The binder covers a mixed surface on a DUF3081 domain-containing protein from Ferrimonas: one side of a helix, parts of nearby strands, and loops, one of them rich in aspartate. The binder is an antibody Fv, numbered sequentially along each chain. All complexes here are modeled, and every binding outcome is a prediction drawn from them, not a measurement.

Target sequence: MSERIDVAPALHAVQLVIENGEVCPQGYKFEGFVADSDNDGYNVSLSHGAVELSIGFHNAYTLKSPNDAATERFLDCINQLLAGKKQGWVSH

Starting design: VH: QVQLVQSGAEVKKPGSSVKVSCKASGGTFNDHAISWVRQAPGQGLEWMGRIIPVIDLTNYAQKFQGRVTITADKSTSTAYMELSSLRSEDTAVYYCAREEKEKGPFGGALGYWGQGTLVTVSS VL: DIQMTQSPSSVSASVGDRVTITCRASQGINNLLAWYQQTPGKAPKLLIYAASSLQSGVPSRFSGSGSGTDFTLTISSLQPEDFATYYCQQVRYARATFGPGTKVDIK

At the start, heavy-chain CDR-H2 lies against the target helix at Leu11, Val14 and Gln15, while light-chain CDR-L3 meets target Ile18, the Val23 to Tyr28 stretch and Asp36. Each mutant is built on and compared with the template, the best design so far.

What do heavy-chain Asp31Gly, Ile52Tyr and Gly104Arg do together? Predicted affinity decreases. Asp31 packed on target Phe57, Ile52 had no steady contact, and Gly104 grazed target Asp40. The mutant cannot be placed confidently, so its contacts are unknown. Glycine may give up useful packing, or the larger side chains may crowd the interface.

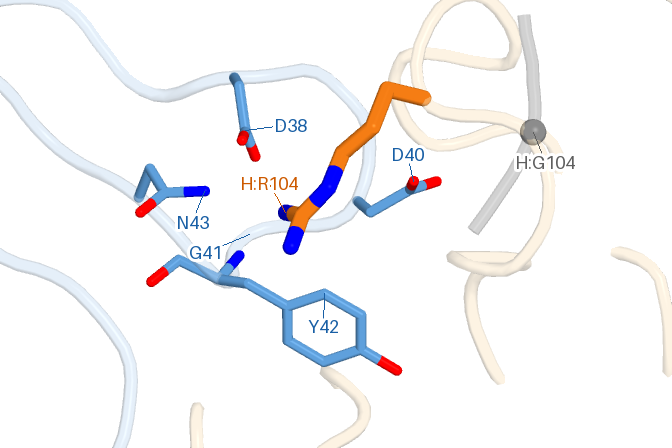
Heavy-chain Gly104Arg overlaid on the template pose near target Asp38, Asp40 and Tyr42, with the old side chain gray, the new one orange and target residues blue. In every panel, a dashed line is a polar contact in that particular model; the text goes by what most predictions agree on, which may be fewer bonds.

How do heavy-chain Leu57Val and Lys103Arg fare? The pair is predicted to be strongly deleterious, and no reliable pose emerges. Leu57 packed on target Val14 and Gln15, whereas Lys103 only brushed target Asp40 and Tyr42. The shorter valine may fail to reach the helix, though neither mutation is tested alone.

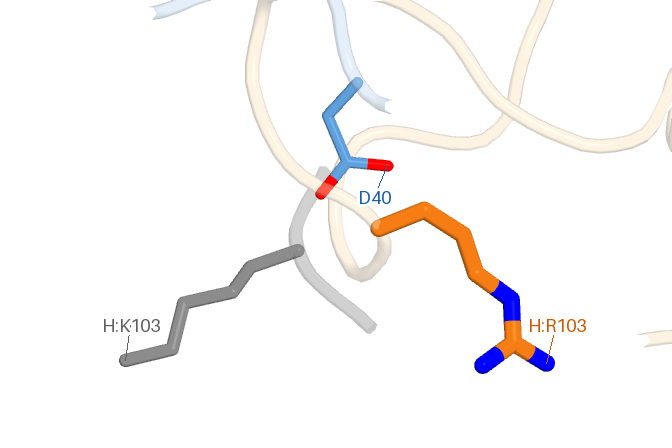
Heavy-chain Lys103Arg overlaid on the template pose beside target Asp40.

What follows from heavy-chain Glu102Arg, a charge reversal in CDR-H3? It is predicted to be neutral. Glutamate packed on target Tyr42 and hydrogen-bonded to it through its backbone; arginine also packs and hydrogen-bonds there. A long side chain of either charge seems to serve, and the template stays.

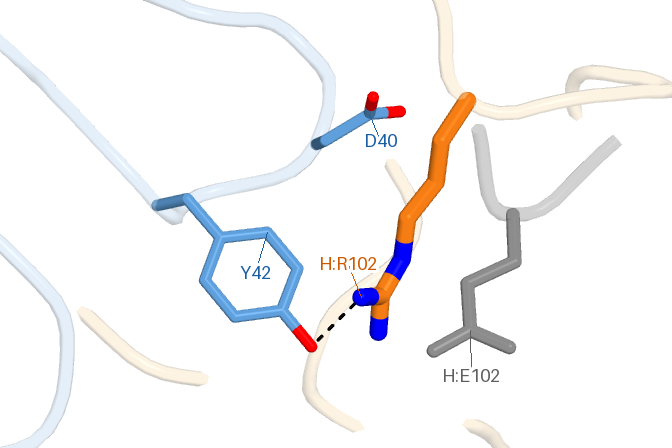
Heavy-chain Glu102Arg near target Asp40 and Tyr42, with the template overlaid on the mutant pose.

What about light-chain Val91Thr in CDR-L3? Predicted affinity increases, and this mutant becomes the template. Valine had no steady contact, while threonine lightly touches target Asn39. A hydroxyl in place of a methyl may suit this polar neighbor, although so faint a contact explains little.

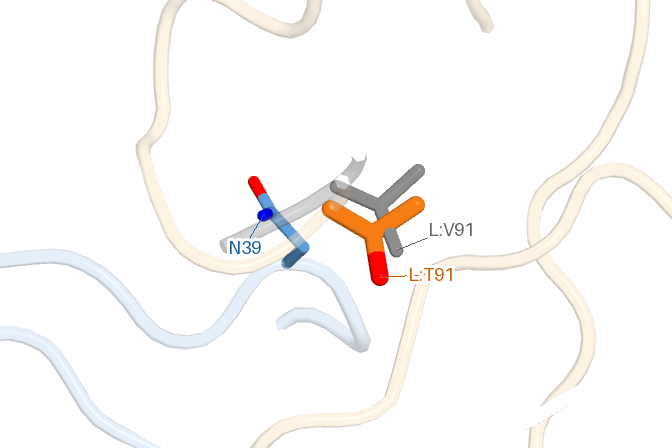
Light-chain Val91Thr beside target Asn39.

How does heavy-chain Thr58Phe combine with light-chain Tyr93His and Arg95Gln? The set is expected to hurt badly. Thr58 hydrogen-bonded to target Gln15, which a phenylalanine side chain cannot do. Tyr93 packed on target Val23, Gly27 and Tyr28 and bonded to the Cys24 backbone. Arg95 packed on target Ile18 and Tyr28 and bonded to the Ile18 and Glu19 backbone. Without a trustworthy pose, these possible losses cannot be separated.

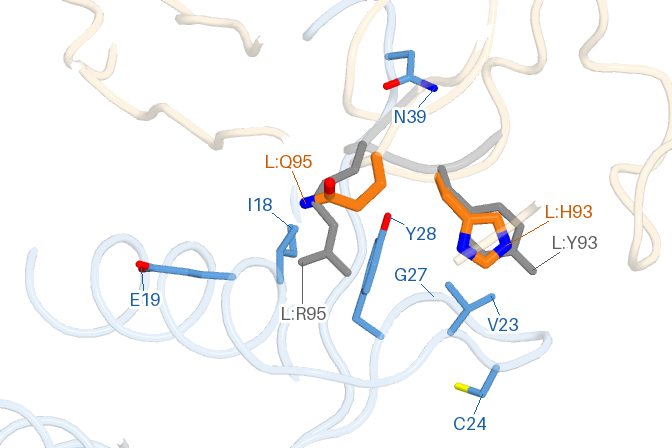
Light-chain Tyr93His and Arg95Gln overlaid on the template pose near target Ile18, Glu19, Val23 and Tyr28.

What is the effect of heavy-chain Asp31Gln, Val54Phe and Ile55Asn? They are predicted to be deleterious. Gln31 only grazes target Phe57, where aspartate packed. Phe54 adds target Gly56 to valine's Phe57 contact, and Asn55 still meets target Leu11. But the pose shifts, separating heavy-chain Arg50, Leu57 and Asn59 from target Ser37, Val14 and Ile18, respectively. A local gain apparently fails to offset losses elsewhere.

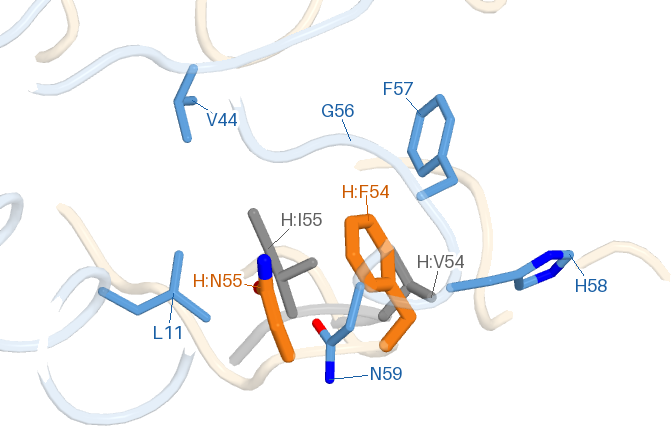
Heavy-chain Val54Phe and Ile55Asn near target Leu11, Gly56 and Phe57.

Where does heavy-chain Ile52Ser lead? Predicted affinity is about unchanged, so the template stays. Isoleucine brushed target Ser37 and Gly41; serine makes no steady contact. In a shifted pose, heavy-chain Phe106 gains packing on target Ile18, Asp36 and Ser37, while heavy-chain Asp31, Arg50 and Leu57 lose contacts. The changes may roughly cancel.

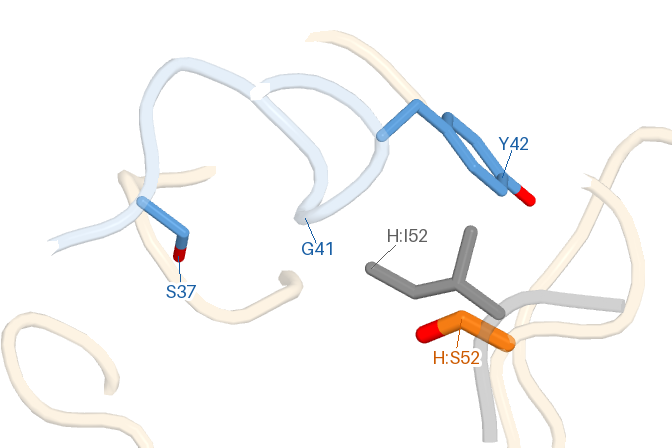
Heavy-chain Ile52Ser near target Ser37, Gly41 and Tyr42.

What happens with light-chain Arg92Lys and Tyr93Gln? Predicted affinity falls sharply, and the pose is uncertain. Arg92 formed a salt bridge with target Asp36 and a hydrogen bond to the Pro25 backbone. Lysine keeps the charge but lacks the branched guanidinium that may let arginine do both. Glutamine also removes the ring that lay on target Val23, Gly27 and Tyr28.

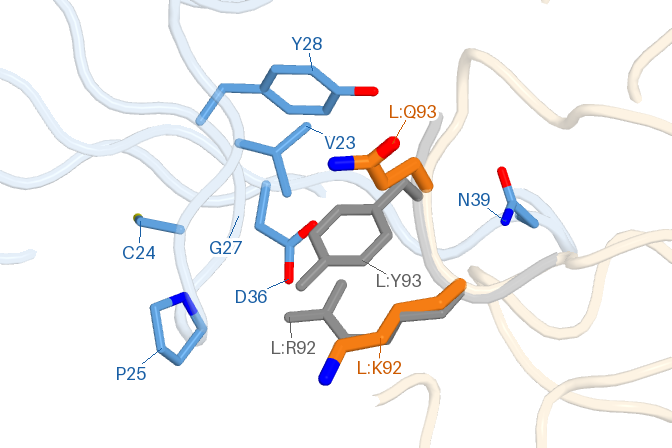
Light-chain Arg92Lys and Tyr93Gln overlaid on the template pose near target Val23, Pro25, Tyr28 and Asp36.

How does heavy-chain Leu57Phe perform with light-chain Thr91Val and Tyr93Gln? The combination is predicted to be highly deleterious, with no dependable pose. Leu57 fitted against target Val14, Gln15 and Val44, where phenylalanine may be too bulky. Val91 undoes the earlier gain beside target Asn39, and Gln93 again removes the aromatic ring. Any of these could contribute.

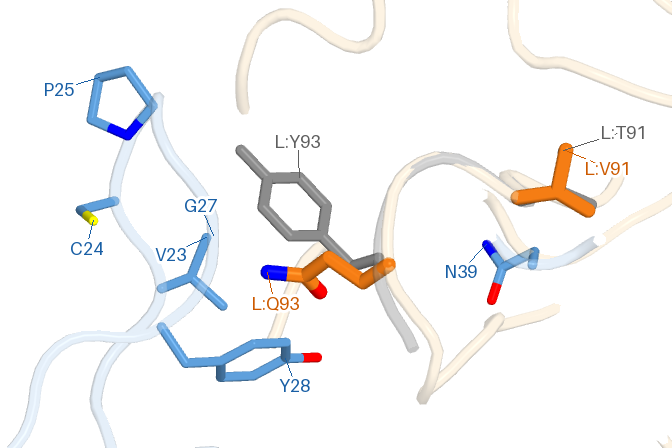
Light-chain Thr91Val and Tyr93Gln overlaid on the template pose near target Val23, Tyr28 and Asn39.

And heavy-chain Leu57Met with light-chain Tyr93Glu? These are expected to hurt greatly, and the model finds no convincing placement. Methionine keeps leucine's hydrophobicity by the target helix but changes its shape. Glutamate would bring a charge to the largely nonpolar patch that Tyr93 covered. That looks the harsher change, but it is not isolated.

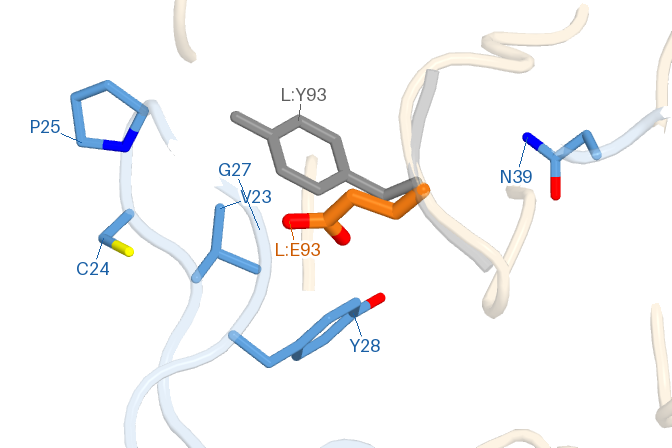
Light-chain Tyr93Glu overlaid on the template pose near target Val23, Gly27 and Tyr28.

What comes of heavy-chain Pro53Ile and light-chain Thr91Tyr? Predicted affinity decreases. Position 53 makes no steady contact either way, and Tyr91 loses threonine's touch on target Asn39. The pose shifts: heavy-chain Pro105 and Phe106 gain packing, but heavy-chain Asp31, Arg50 and Asn59 leave target Phe57, Ser37 and Ile18. Losing proline or adding a bulky ring may reshape the loops.

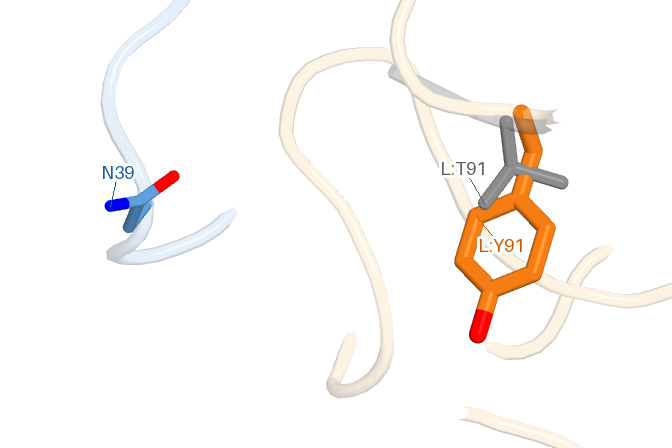
Light-chain Thr91Tyr beside target Asn39.

What does light-chain Arg92Ile do alone? A large drop in affinity is predicted, with no confident placement. The isoleucine side chain can neither pair with target Asp36 nor hydrogen-bond to the Pro25 backbone. As a single mutation, it is direct evidence that the model depends on this position, probably for those polar contacts.

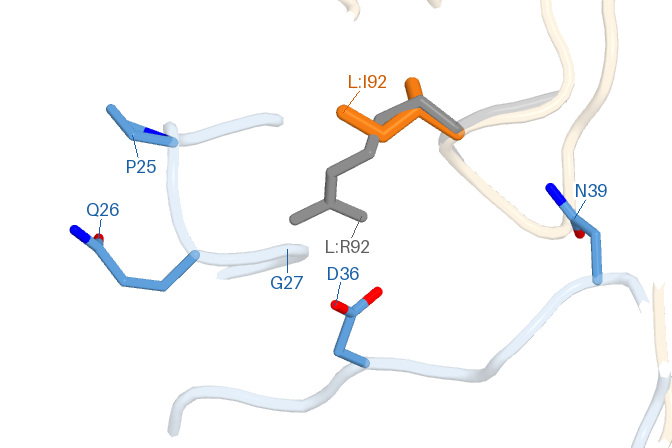
Light-chain Arg92Ile overlaid on the template pose near target Pro25 and Asp36.

How does heavy-chain Asn59Asp compare? It is predicted to be deleterious. Asparagine packed on target Ile18, which aspartate barely reaches, and new packing by heavy-chain Ile55 and Phe106 does not compensate. The two side chains are similar in size, so the likely cost is a negative charge beside a hydrophobic residue on an acidic target.

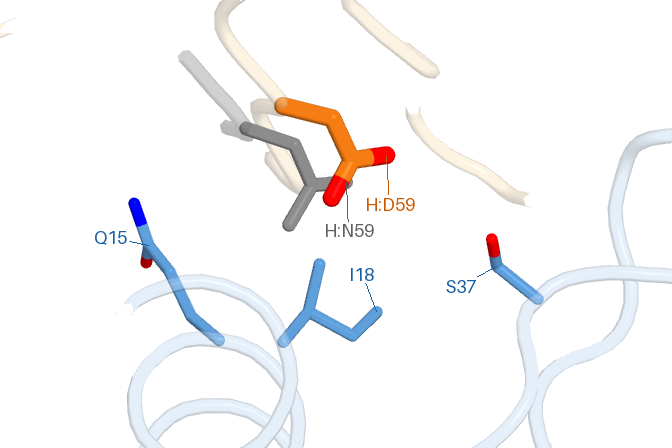
Heavy-chain Asn59Asp near target Gln15, Ile18 and Ser37.

What results from heavy-chain Thr28Asn and Phe106Ser? Predicted affinity increases greatly, and both enter the template. Neither new residue makes a steady contact, though Phe106 had brushed target Asp38 and Asp40. Elsewhere, heavy-chain Ile52 now packs on target Phe57, and light-chain Thr91 packs on target Asn39 and forms a backbone hydrogen bond with it. Removing the ring may let the acidic loop settle closer, but a role for Asn28 cannot be excluded.

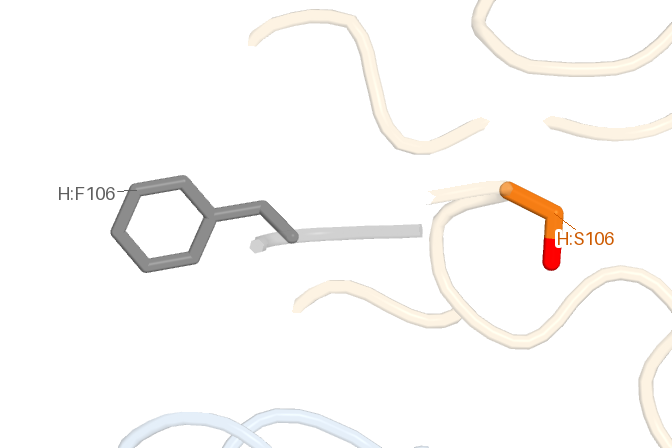
Heavy-chain Phe106Ser, with the template overlaid on the mutant pose and no target residue close enough to draw.

What is the outcome of heavy-chain Ser35Arg with light-chain Tyr93Phe and Arg95Leu? The set is predicted to be beneficial and becomes the template. Ser35 grazed target Asn39, whereas Arg35 hydrogen-bonds to its side chain and backbone. Phe93 keeps the ring's packing while losing the bond to target Cys24. Leu95 loses the bond to target Ile18 but still packs on Ile18 and Tyr28. Heavy-chain Ser106 and Gly107 now hydrogen-bond to target Asp40, and heavy-chain Glu99 no longer sits near that like charge. Better engagement of the acidic loop may explain the shared gain.

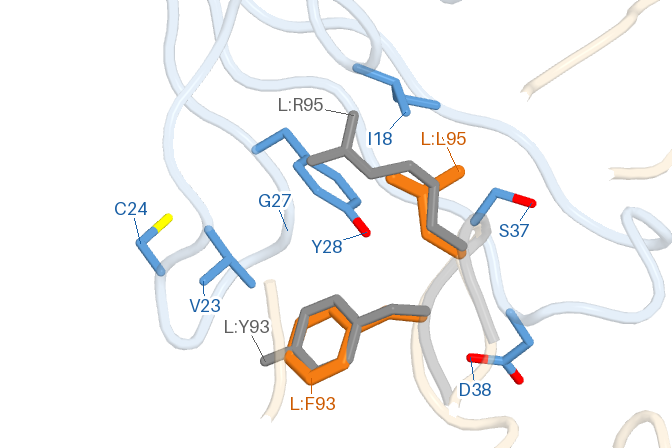
Light-chain Tyr93Phe and Arg95Leu near target Ile18, Val23, Cys24 and Tyr28.

What do heavy-chain Arg35Gln, Arg50Tyr and Ser106Val bring? They are expected to hurt severely. Gln35 still bonds to target Asn39, but not to its backbone. Tyr50 keeps the bond to target Ser37 and loses those to the Asp38 and Asn39 backbone. Val106 loses serine's bonds to target Asp40, and heavy-chain Glu99 again approaches that carboxylate. The loop appears to need the donors and positive charge removed here.

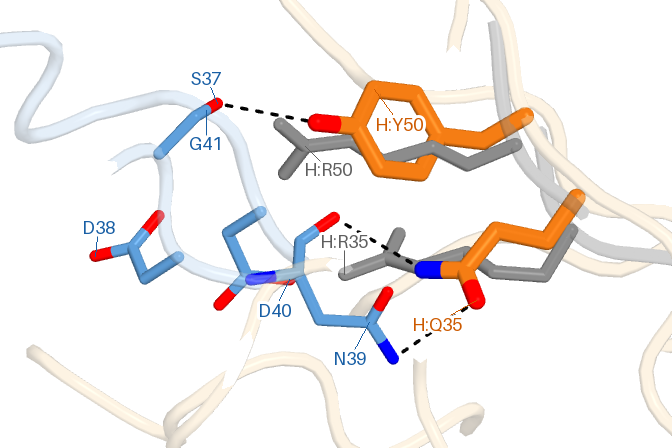
Heavy-chain Arg35Gln and Arg50Tyr beside the target loop from Ser37 to Gly41.

How do heavy-chain Ala33Asn and light-chain Ala96His turn out? Predicted affinity decreases steeply. Ala33 brushed target Asn39 and Asp40; Asn33 brushes only Asp40. His96 hydrogen-bonds to Asn39, where alanine packed, and heavy-chain Lys101 gains a salt bridge to Asp40. Yet heavy-chain Arg35 loses a bond to Asn39, and heavy-chain Asp31 leaves target Phe57 and His58. Larger residues may crowd the loop even while making new bonds.

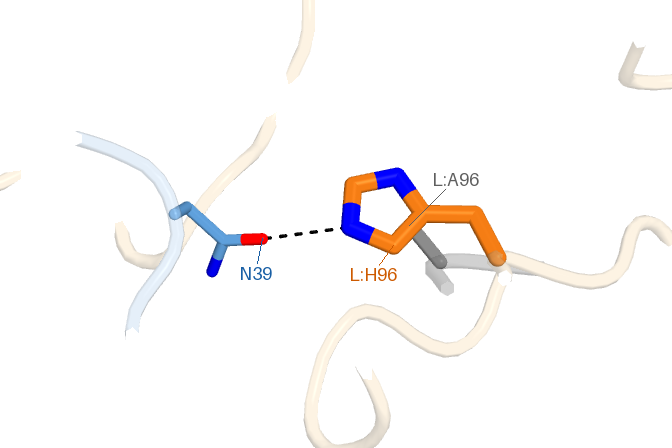
Light-chain Ala96His beside target Asn39.

What about heavy-chain Val54Thr with light-chain Leu95Arg? The pair is predicted to be strongly deleterious. Thr54 keeps valine's packing on target Phe57 but not on His58. Heavy-chain Ile52 and Ile55 also leave Phe57, and heavy-chain Asp31 loses its bond to His58. Arg95 still packs on target Ile18 and Tyr28, trading a backbone bond with Tyr28 for one with Ile18. Since earlier templates carried Arg95, a loosened hydrophobic cluster around Phe57 is plausible, though unproven.

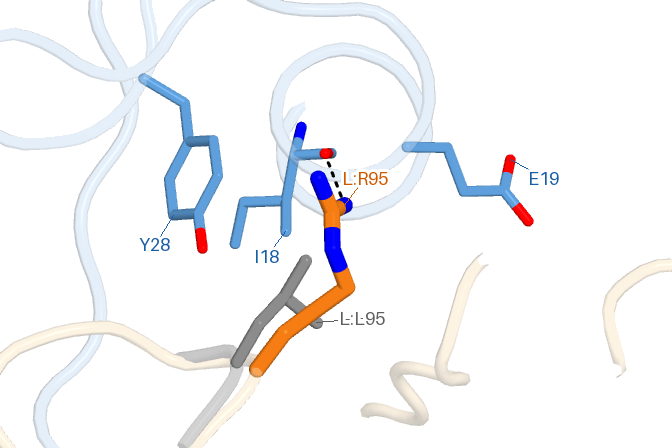
Light-chain Leu95Arg near target Ile18, Glu19 and Tyr28.

The best design carries heavy-chain Thr28Asn, Ser35Arg and Phe106Ser with light-chain Val91Thr, Tyr93Phe and Arg95Leu. Its predicted affinity is far above that of the start, and its interface is modeled with confidence.

Final design: VH: QVQLVQSGAEVKKPGSSVKVSCKASGGNFNDHAIRWVRQAPGQGLEWMGRIIPVIDLTNYAQKFQGRVTITADKSTSTAYMELSSLRSEDTAVYYCAREEKEKGPSGGALGYWGQGTLVTVSS VL: DIQMTQSPSSVSASVGDRVTITCRASQGINNLLAWYQQTPGKAPKLLIYAASSLQSGVPSRFSGSGSGTDFTLTISSLQPEDFATYYCQQTRFALATFGPGTKVDIK

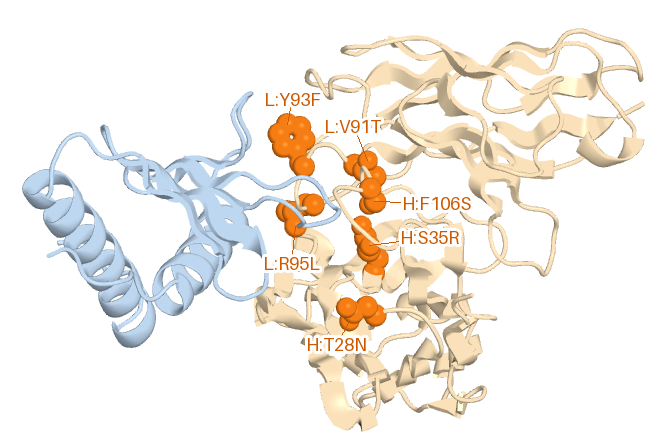
The whole final complex, with the target pale blue, the binder pale orange and side chains that differ from the start as orange spheres.

For the target's Asp36 to Asp40 loop, the predictions favor positive charge and hydrogen-bond donors: arginine at light-chain 92 and heavy-chain 35 and 50. They favor small residues around these, namely heavy-chain Ala33 and Ser106 and light-chain Thr91 and Ala96. Target Ile18, Val23 and Tyr28 suit an aromatic ring at light-chain 93 and leucine at 95. The helix and Phe57 suit aliphatic side chains at heavy-chain 54, 55 and 57, with Thr58 bonding to target Gln15 and a neutral Asn59 against target Ile18.

The predictions argue against replacing light-chain Arg92 or putting an acid at heavy-chain 59. With less certainty, because the mutations came in groups, they also disfavor polar replacements for the ring at light-chain 93, changes to heavy-chain Leu57 or Val54, and added bulk around target Asn39.